Nanobody mutations against a RelE/ParE family toxin

The target, a type II toxin-antitoxin system RelE/ParE family toxin from Roseburia inulinivorans: MFKIIFYEDKNGKCELQRYLIELKRKADNGNKNARINLNKIVAYIDMLEEMGTRIGEPITKHLYGEIWELRPQGNRILYAYYENDTFILLHHFKKKTRKTPKRELEKAVNNLQDYRERMEK

The starting binder, a 116-residue nanobody: QVQLQESGGGLVQAGGSLRLSCVASGRTGGIKFMVWFRQAPGKERKFVAAIHGDVTIYAESVKGRFTISRDNAKNTVHLQMNSLKPEDTAVYYCHSEDGRVRQQYWGKGTQVTVSS

A model of the two together, with the target as the first chain:
Amino acid sequence: MFKIIFYEDKNGKCELQRYLIELKRKADNGNKNARINLNKIVAYIDMLEEMGTRIGEPITKHLYGEIWELRPQGNRILYAYYENDTFILLHHFKKKTRKTPKRELEKAVNNLQDYRERMEK
Amino acid sequence: QVQLQESGGGLVQAGGSLRLSCVASGRTGGIKFMVWFRQAPGKERKFVAAIHGDVTIYAESVKGRFTISRDNAKNTVHLQMNSLKPEDTAVYYCHSEDGRVRQQYWGKGTQVTVSS
């Protein structure tokens, strides 16, 4: 089993966690699309936790350098491997185009660098 | 230990249907999801479909034609394959993992052959 860490910035903020909390709130209030979306994201994260990148496409895809992408319908979660069987979920965005925009990839790369600098003290 | 056993394969004409089953037995309490892979001769195994709770995931090549489902009472996962094509010819494997004990489980496979 791999360990899953949600990236937090220097202020302790995690945009992915905040998004998931809001989805759960909407789902618990009867929003069916929020429930479906939440359940799919959780399933993809659980599959990453169990199989890592071995599960392959269409569930996950390598993008650039150390950055990989989980592909739950309509959402993308950019992540990287970090030593000791750990994956770090770096950045989340809603996707409307086939190709991952350069800005989103750059955000994930910057977040990975920030994580390394703060955890390797 | 977990054993996975596939059944339901066979020879079918193009356009036909088959229903595959994968029965899990043993200490299955650590199994969260099931995956179907397939392997054509001389090719690597490829993802077909997965089920995790109520979430189903399909390879693009089978979307709309194949349906994965689970019968929790019988520890069985099914793959309903409709509108079969010769390109679907392969050995079909069910697969699961228990990440707590780092164990991978594979069935022995069931042959599906689709004639034109």

The site centered on a helical stretch of the toxin from Asn39 to Met51, where hydrophobic Ala43, Tyr44, Met47 and Met51 lay beside acidic Asp46, Glu49 and Glu50. The toxin's N-terminal Met1 and its Ile55, Pro58 and Ile59 extended that surface. Numbering is sequential along each chain and follows no antibody scheme.

All structures and binding changes here were computed, not observed in an experiment. Each variant was made from the incumbent, meaning the best design up to that point, and compared with it.

1. V55H, I57L and A59L went into CDR2 together. Val55 had rested against the toxin's Asn39, Lys40 and Ala43, Ile57 against its Tyr44, Met47 and Ile59, and Ala59 had grazed its Pro58. This binder was predicted to bind far less avidly than the incumbent. It could not be placed reliably on the target, so there were no new contacts to read. Bulkier or differently branched side chains may have spoiled a close fit, but no single mutation could be blamed.

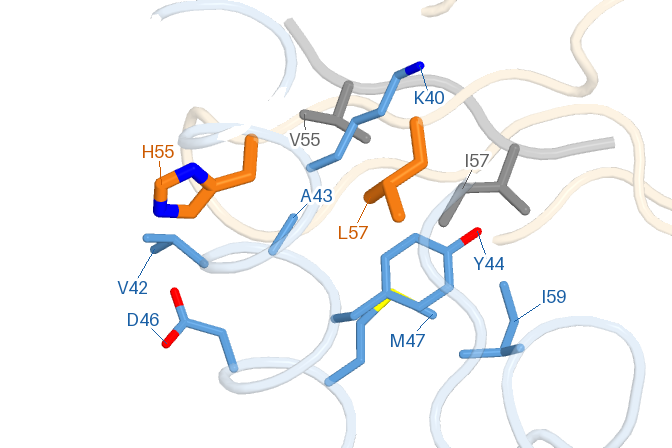
I57L and V55H, with old side chains in gray, new ones in orange, and target residues including Lys40, Ala43, Tyr44 and Met47 in blue. The close-ups each come from a single predicted structure, whose polar contacts are dashed; the text counts only contacts that most of the models share.

2. F33Y added a hydroxyl to a CDR1 ring that lay against the toxin's Met47, Glu50 and Met51. Here was the deal: predicted binding got worse, and the starting design stayed. Tyr33 touched the same residues, so the contacts did not explain the drop. Possibly the hydroxyl, in this setting, gave up water without finding a partner.

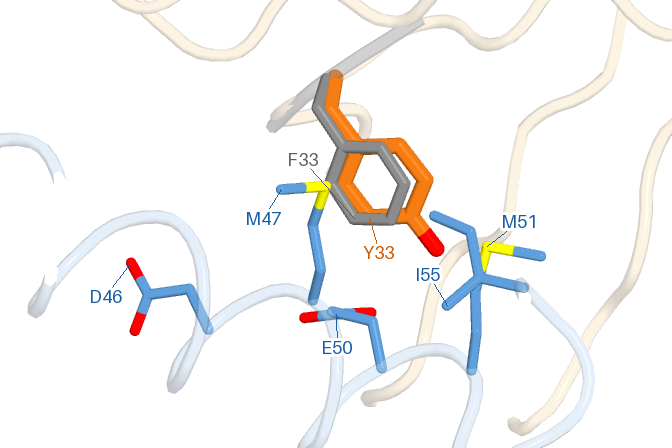
F33Y beside target Asp46, Met47, Glu50, Met51 and Ile55.

3. E97Y replaced a CDR3 glutamate that touched the toxin's Met51 and formed a salt bridge with its Arg54. The mutation was computed to be favorable for binding and was carried forward. Tyr97 settled against target Met1 and Glu50. The binder's Arg102 and Gln104 also reached Met1, and Arg102 paired with target Glu49, while binder Gly99 lost its backbone hydrogen bond to Glu50. Trading a negative charge for a broad neutral ring probably suited this acidic patch.

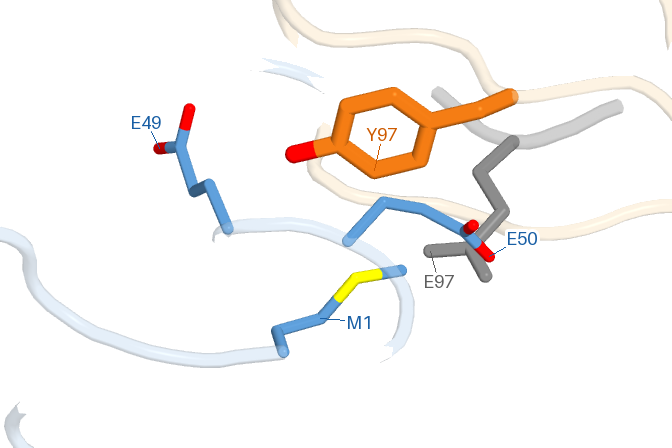
E97Y with target Met1, Glu49 and Glu50, the old binder superimposed on the new pose.

4. F33Y was paired with V101T. Phe33 by now contacted the toxin's Asp46, Met47 and Glu50, while Val101 in CDR3 had no lasting contact. The variant was expected to bind more avidly than the incumbent, and both mutations were kept. Tyr33 held those contacts and added a hydrogen bond to Glu50, and Thr101 stayed off the target. Framework Phe37 and Trp106 picked up target Ile55 and Met51, respectively, while binder Val55 left Ala43. Plausibly, E97Y had shifted the interface so that the hydroxyl now had a partner, although a contribution from V101T could not be excluded.

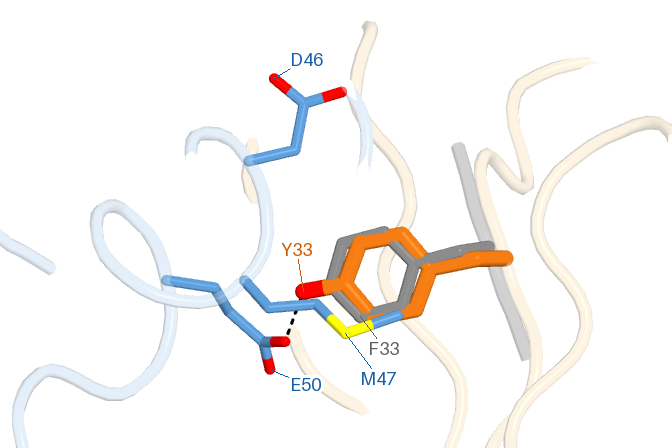
F33Y beside target Asp46, Met47 and Glu50.

5. Y33D, V55T and Y97M changed all three CDRs. On the toxin, Tyr33 had engaged Asp46, Met47 and Glu50, Val55 had touched Asn39 and Lys40, and Tyr97 had covered Met1 and Glu50. The upshot was far worse predicted binding. Met97 retained the tyrosine's partners and Thr55 touched target Lys40 and Ala43, but Asp33 put a negative charge near Glu50. The binder's Lys32 also lost its salt bridge to Asp46. Repulsion at position 33 was the likeliest culprit, though it was not tested alone.

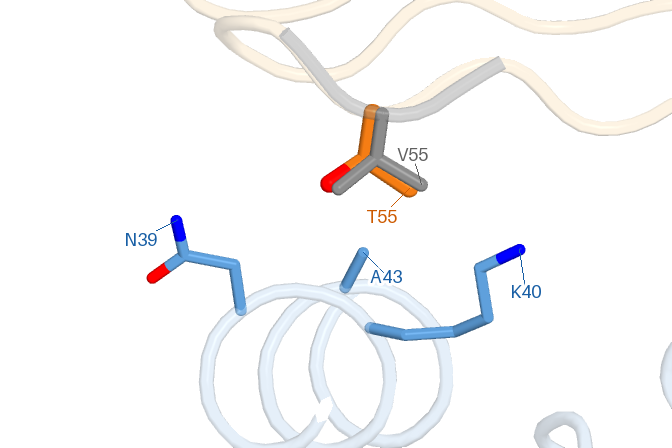
V55T beside target Asn39, Lys40 and Ala43.

6. Y58G and Y97R removed two tyrosines, one in CDR2 that only brushed the toxin's Pro58 and the one lying on its Met1 and Glu50. The pair was modelled as unfavorable for binding. Arg97 kept Met1 and made a salt bridge with Glu50, and Gly58 skimmed target Ile59. Contacts shifted elsewhere, with framework Phe37 losing Ile55 and Phe47 trading Pro58 for Met51. The salt bridge apparently could not make up for the missing ring, a CDR2 loosened by glycine, or both.

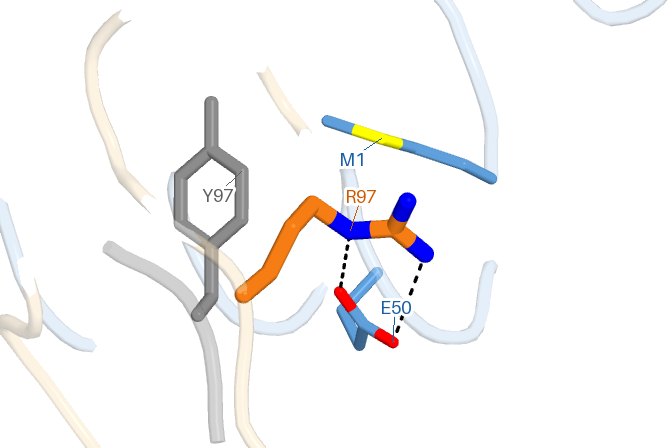
Y97R with target Met1 and Glu50, the old binder superimposed on the new pose.

7. Y33F and Y97E restored two starting residues, replacing the tyrosines that together covered the toxin's Met1, Asp46, Met47 and Glu50. This binder was predicted to bind much less avidly than the incumbent. Phe33 touched Met47 and Glu50 with no hydrogen bond, Glu97 hardly reached Glu50, and the binder's His95 lost its own hydrogen bond to that residue. Thr101 was still present, so it evidently could not stand in for the tyrosines.

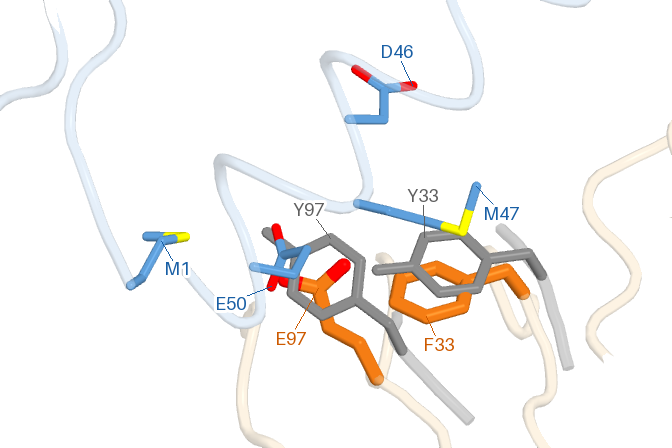
Y33F and Y97E beside target Met1, Asp46, Met47 and Glu50.

8. Y97E and R102G both fell in CDR3. Tyr97 had contacted the toxin's Met1 and Glu50, and Arg102 had touched Met1 and paired with its Glu49. The verdict was far worse modelled binding. No dependable placement on the target emerged. Adding an acid while deleting a positive charge probably made the loop a poor match for the toxin's glutamates.

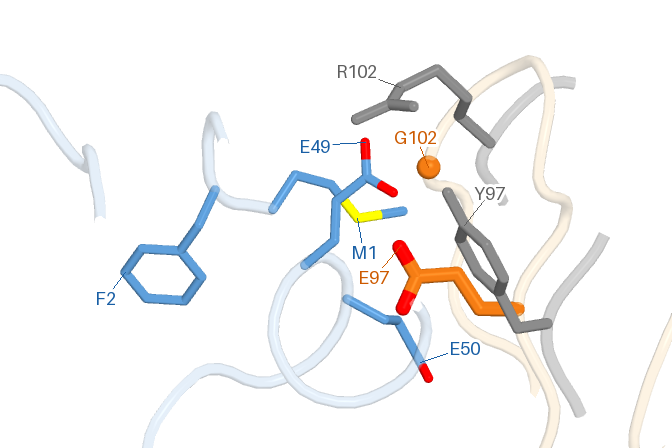
Y97E and R102G with target Met1, Phe2, Glu49 and Glu50, the variant superimposed on the earlier design's pose.

9. Q104E altered a CDR3 glutamine that lay against the toxin's Met1 and Glu50 and hydrogen-bonded to the latter. The mutation was predicted to be unfavorable for binding. Glu104 placed its carboxylate close to that of Glu50, and the binder's His95 no longer rested on that residue. Since glutamine and glutamate are nearly the same shape, charge repulsion was the natural reading.

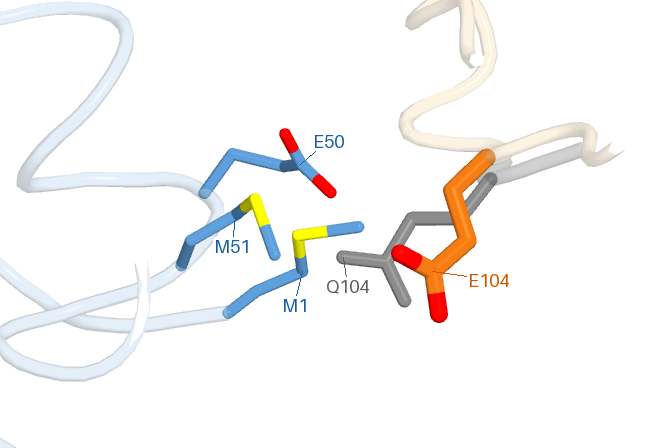
Q104E beside target Met1, Glu50 and Met51.

10. Y33V put a small branched side chain where tyrosine had spanned the toxin's Asp46, Met47 and Glu50. The variant was expected to bind far less avidly than the incumbent. Val33 reached only Met47, and the hydrogen bonds to Glu50 from binder positions 33 and 104 disappeared. New contacts elsewhere, including a hydrogen bond from Tyr97 to target Glu49, did not compensate. Valine was presumably too short to do the ring's job.

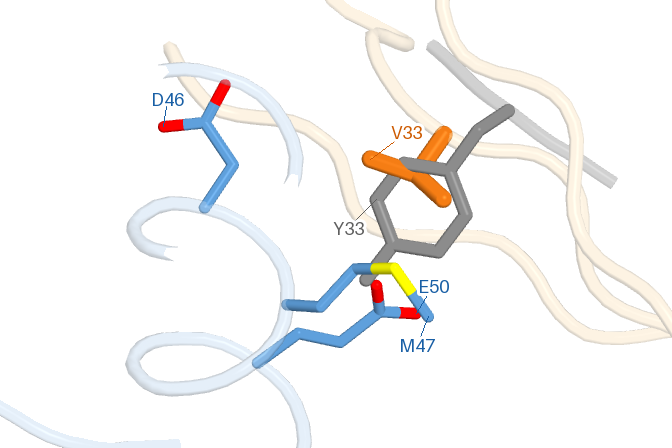
Y33V beside target Asp46, Met47 and Glu50.

11. Y97H exchanged the ring lying on the toxin's Met1 and Glu50 for an imidazole. The story here was far worse predicted binding. His97 touched only Glu50, while the binder's Lys32 lost its salt bridge to Asp46 and its Phe37 came off Ile55. A smaller, more polar side chain may have offered too little hydrophobic surface to keep the wider interface seated.

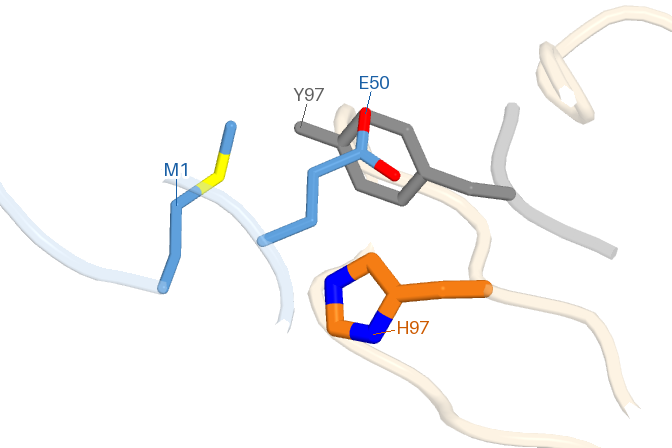
Y97H beside target Met1 and Glu50.

12. G29D, M34T and Q104G came as a set. Gly29 and Met34 in CDR1 had no persistent target contact, whereas Gln104 touched the toxin's Met1 and hydrogen-bonded to its Glu50. The set was computed to be favorable for binding, and all three entered the incumbent. Asp29 and Thr34 stayed off the target and Gly104 only grazed Glu50, so the contacts did not account for the gain. Altered loop shape was one possibility. In this combination, at least, the glutamine's hydrogen bond was dispensable.

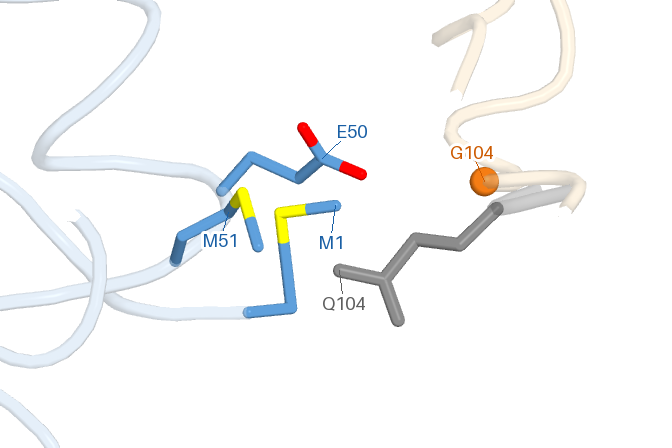
Q104G beside target Met1, Glu50 and Met51.

13. Y97L put an aliphatic side chain in place of the ring on the toxin's Met1 and Glu50. This binder was predicted to bind about as avidly as the incumbent, which kept Tyr97. Leu97 touched Glu50 but not Met1, and other contacts held. Histidine had also lost Met1, so the comparison suggested that hydrophobic bulk mattered more here than aromaticity or that contact, although the backgrounds differed.

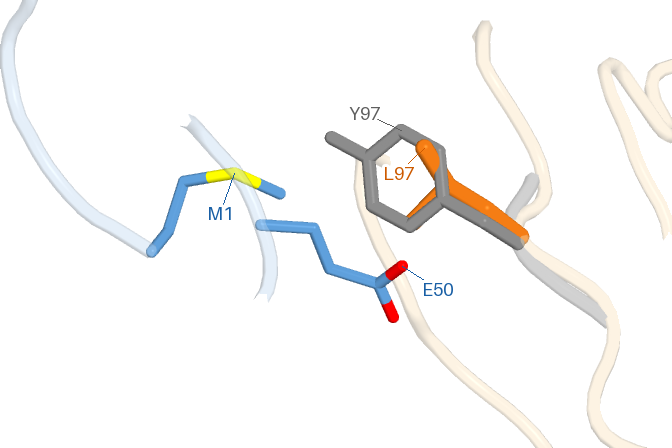
Y97L beside target Met1 and Glu50.

14. T34M and Y97A reverted a CDR1 residue with no stable contact and truncated the tyrosine on the toxin's Met1 and Glu50. The bottom line was far worse computed binding. Met34 stayed clear of the target and Ala97 touched only Glu50, while the binder's Lys32 and Tyr33 both lost hold of target Asp46. Missing bulk at 97 seemed the likelier cause, but the reversion may have contributed.

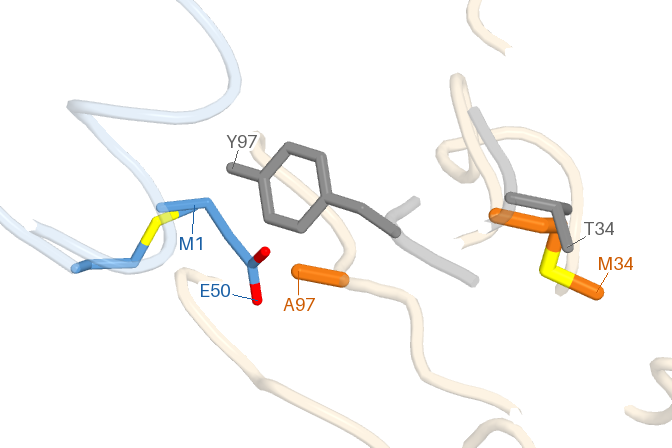
Y97A and T34M, shown with target Met1 and Glu50.

15. R102S shortened the CDR3 arginine that leaned on the toxin's Met1 and formed a salt bridge with its Glu49. The mutation was modelled as roughly neutral for binding, and Arg102 stayed. Ser102 made only glancing contact with Met1, and the salt bridge was gone. That ion pair may have earned little more than it cost to pull the charges away from water.

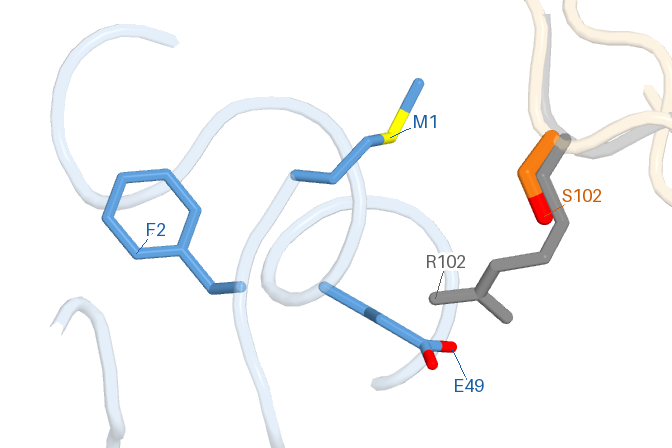
R102S beside target Met1, Phe2 and Glu49.

16. H52L, R102K and G104E were combined. His52 in CDR2 had touched the toxin's Ala43 and hydrogen-bonded to its Asp46, Arg102 had engaged its Met1 and Glu49, and Gly104 had brushed its Glu50. The variant was expected to bind much less avidly than the incumbent. Leu52 kept Ala43 without the hydrogen bond, Lys102 kept just the salt bridge, and Glu104 sat close to Glu50. The binder's Ala50 and Ile57 both came off target Met47. Repulsion like that inferred for Q104E probably contributed, perhaps along with the lost bond to Asp46.

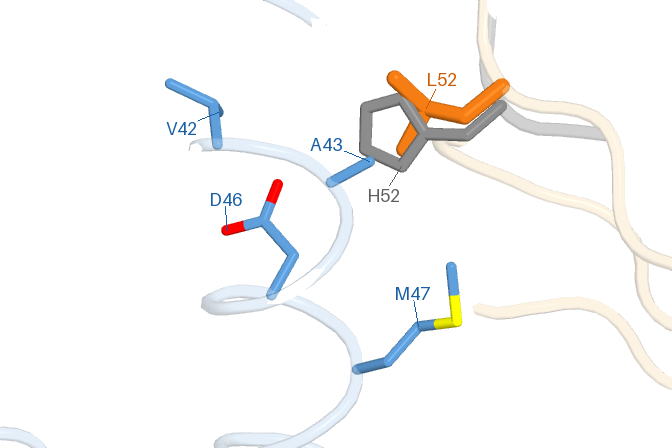
H52L beside target Val42, Ala43, Asp46 and Met47.

17. Y33L and Y58W replaced the tyrosine spanning the toxin's Asp46, Met47 and Glu50 and the one skimming its Pro58. Here the deal was far worse predicted binding. Leu33 touched only Met47, with no hydrogen bond to Glu50, and Trp58 remained at the fringe. The resemblance to Y33V pointed to position 33, though a cost from the tryptophan was not ruled out.

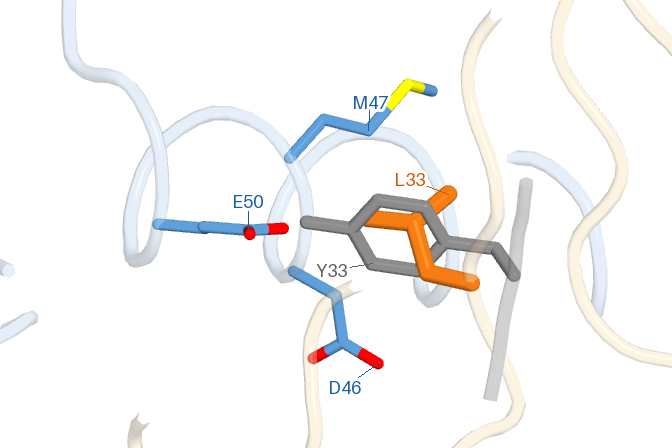
Y33L beside target Asp46, Met47 and Glu50.

The best design overall was variant 12, carrying G29D, F33Y, M34T, E97Y, V101T and Q104G. It was predicted to bind far better than the starting nanobody, with a confidently modelled interface.

Its sequence: QVQLQESGGGLVQAGGSLRLSCVASGRTDGIKYTVWFRQAPGKERKFVAAIHGDVTIYAESVKGRFTISRDNAKNTVHLQMNSLKPEDTAVYYCHSYDGRTRQGYWGKGTQVTVSS

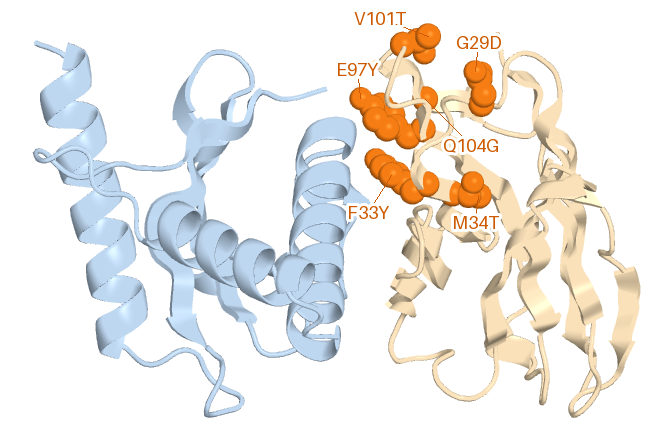
The final complex, with the target in pale blue, the binder in pale orange, and side chains that differ from the start as orange spheres.

For this target, the predictions favored large, uncharged side chains at binder positions 33 and 97, both against the toxin's Glu50. Position 33 did best with an aromatic ring across target Met47, and tyrosine was favored only where it also hydrogen-bonded to Glu50. Position 97 appeared to need hydrophobic bulk, supplied about equally by tyrosine or leucine.

Around that core, the binder's Lys32 and His52 gave target Asp46 a positive charge and a hydrogen bond, and its His95 hydrogen-bonded to Glu50. Nonpolar Ala50, Val55 and Ile57 in CDR2 lay along the toxin's helix, while framework Phe37, Phe47 and Trp106 covered its Met51, Ile55, Pro58 and Ile59. None of these supporting positions was mutated alone, so their roles were inferred mainly from contacts. Binder position 102 tolerated serine, and glycine served at 104.

The predictions argued against acidic residues facing target Glu50 from positions 33, 97 or 104, against aliphatic replacements at 33, and against small or polar ones at 97. They also gave little reason to chase salt bridges at the expense of a well-fitting hydrophobic side chain.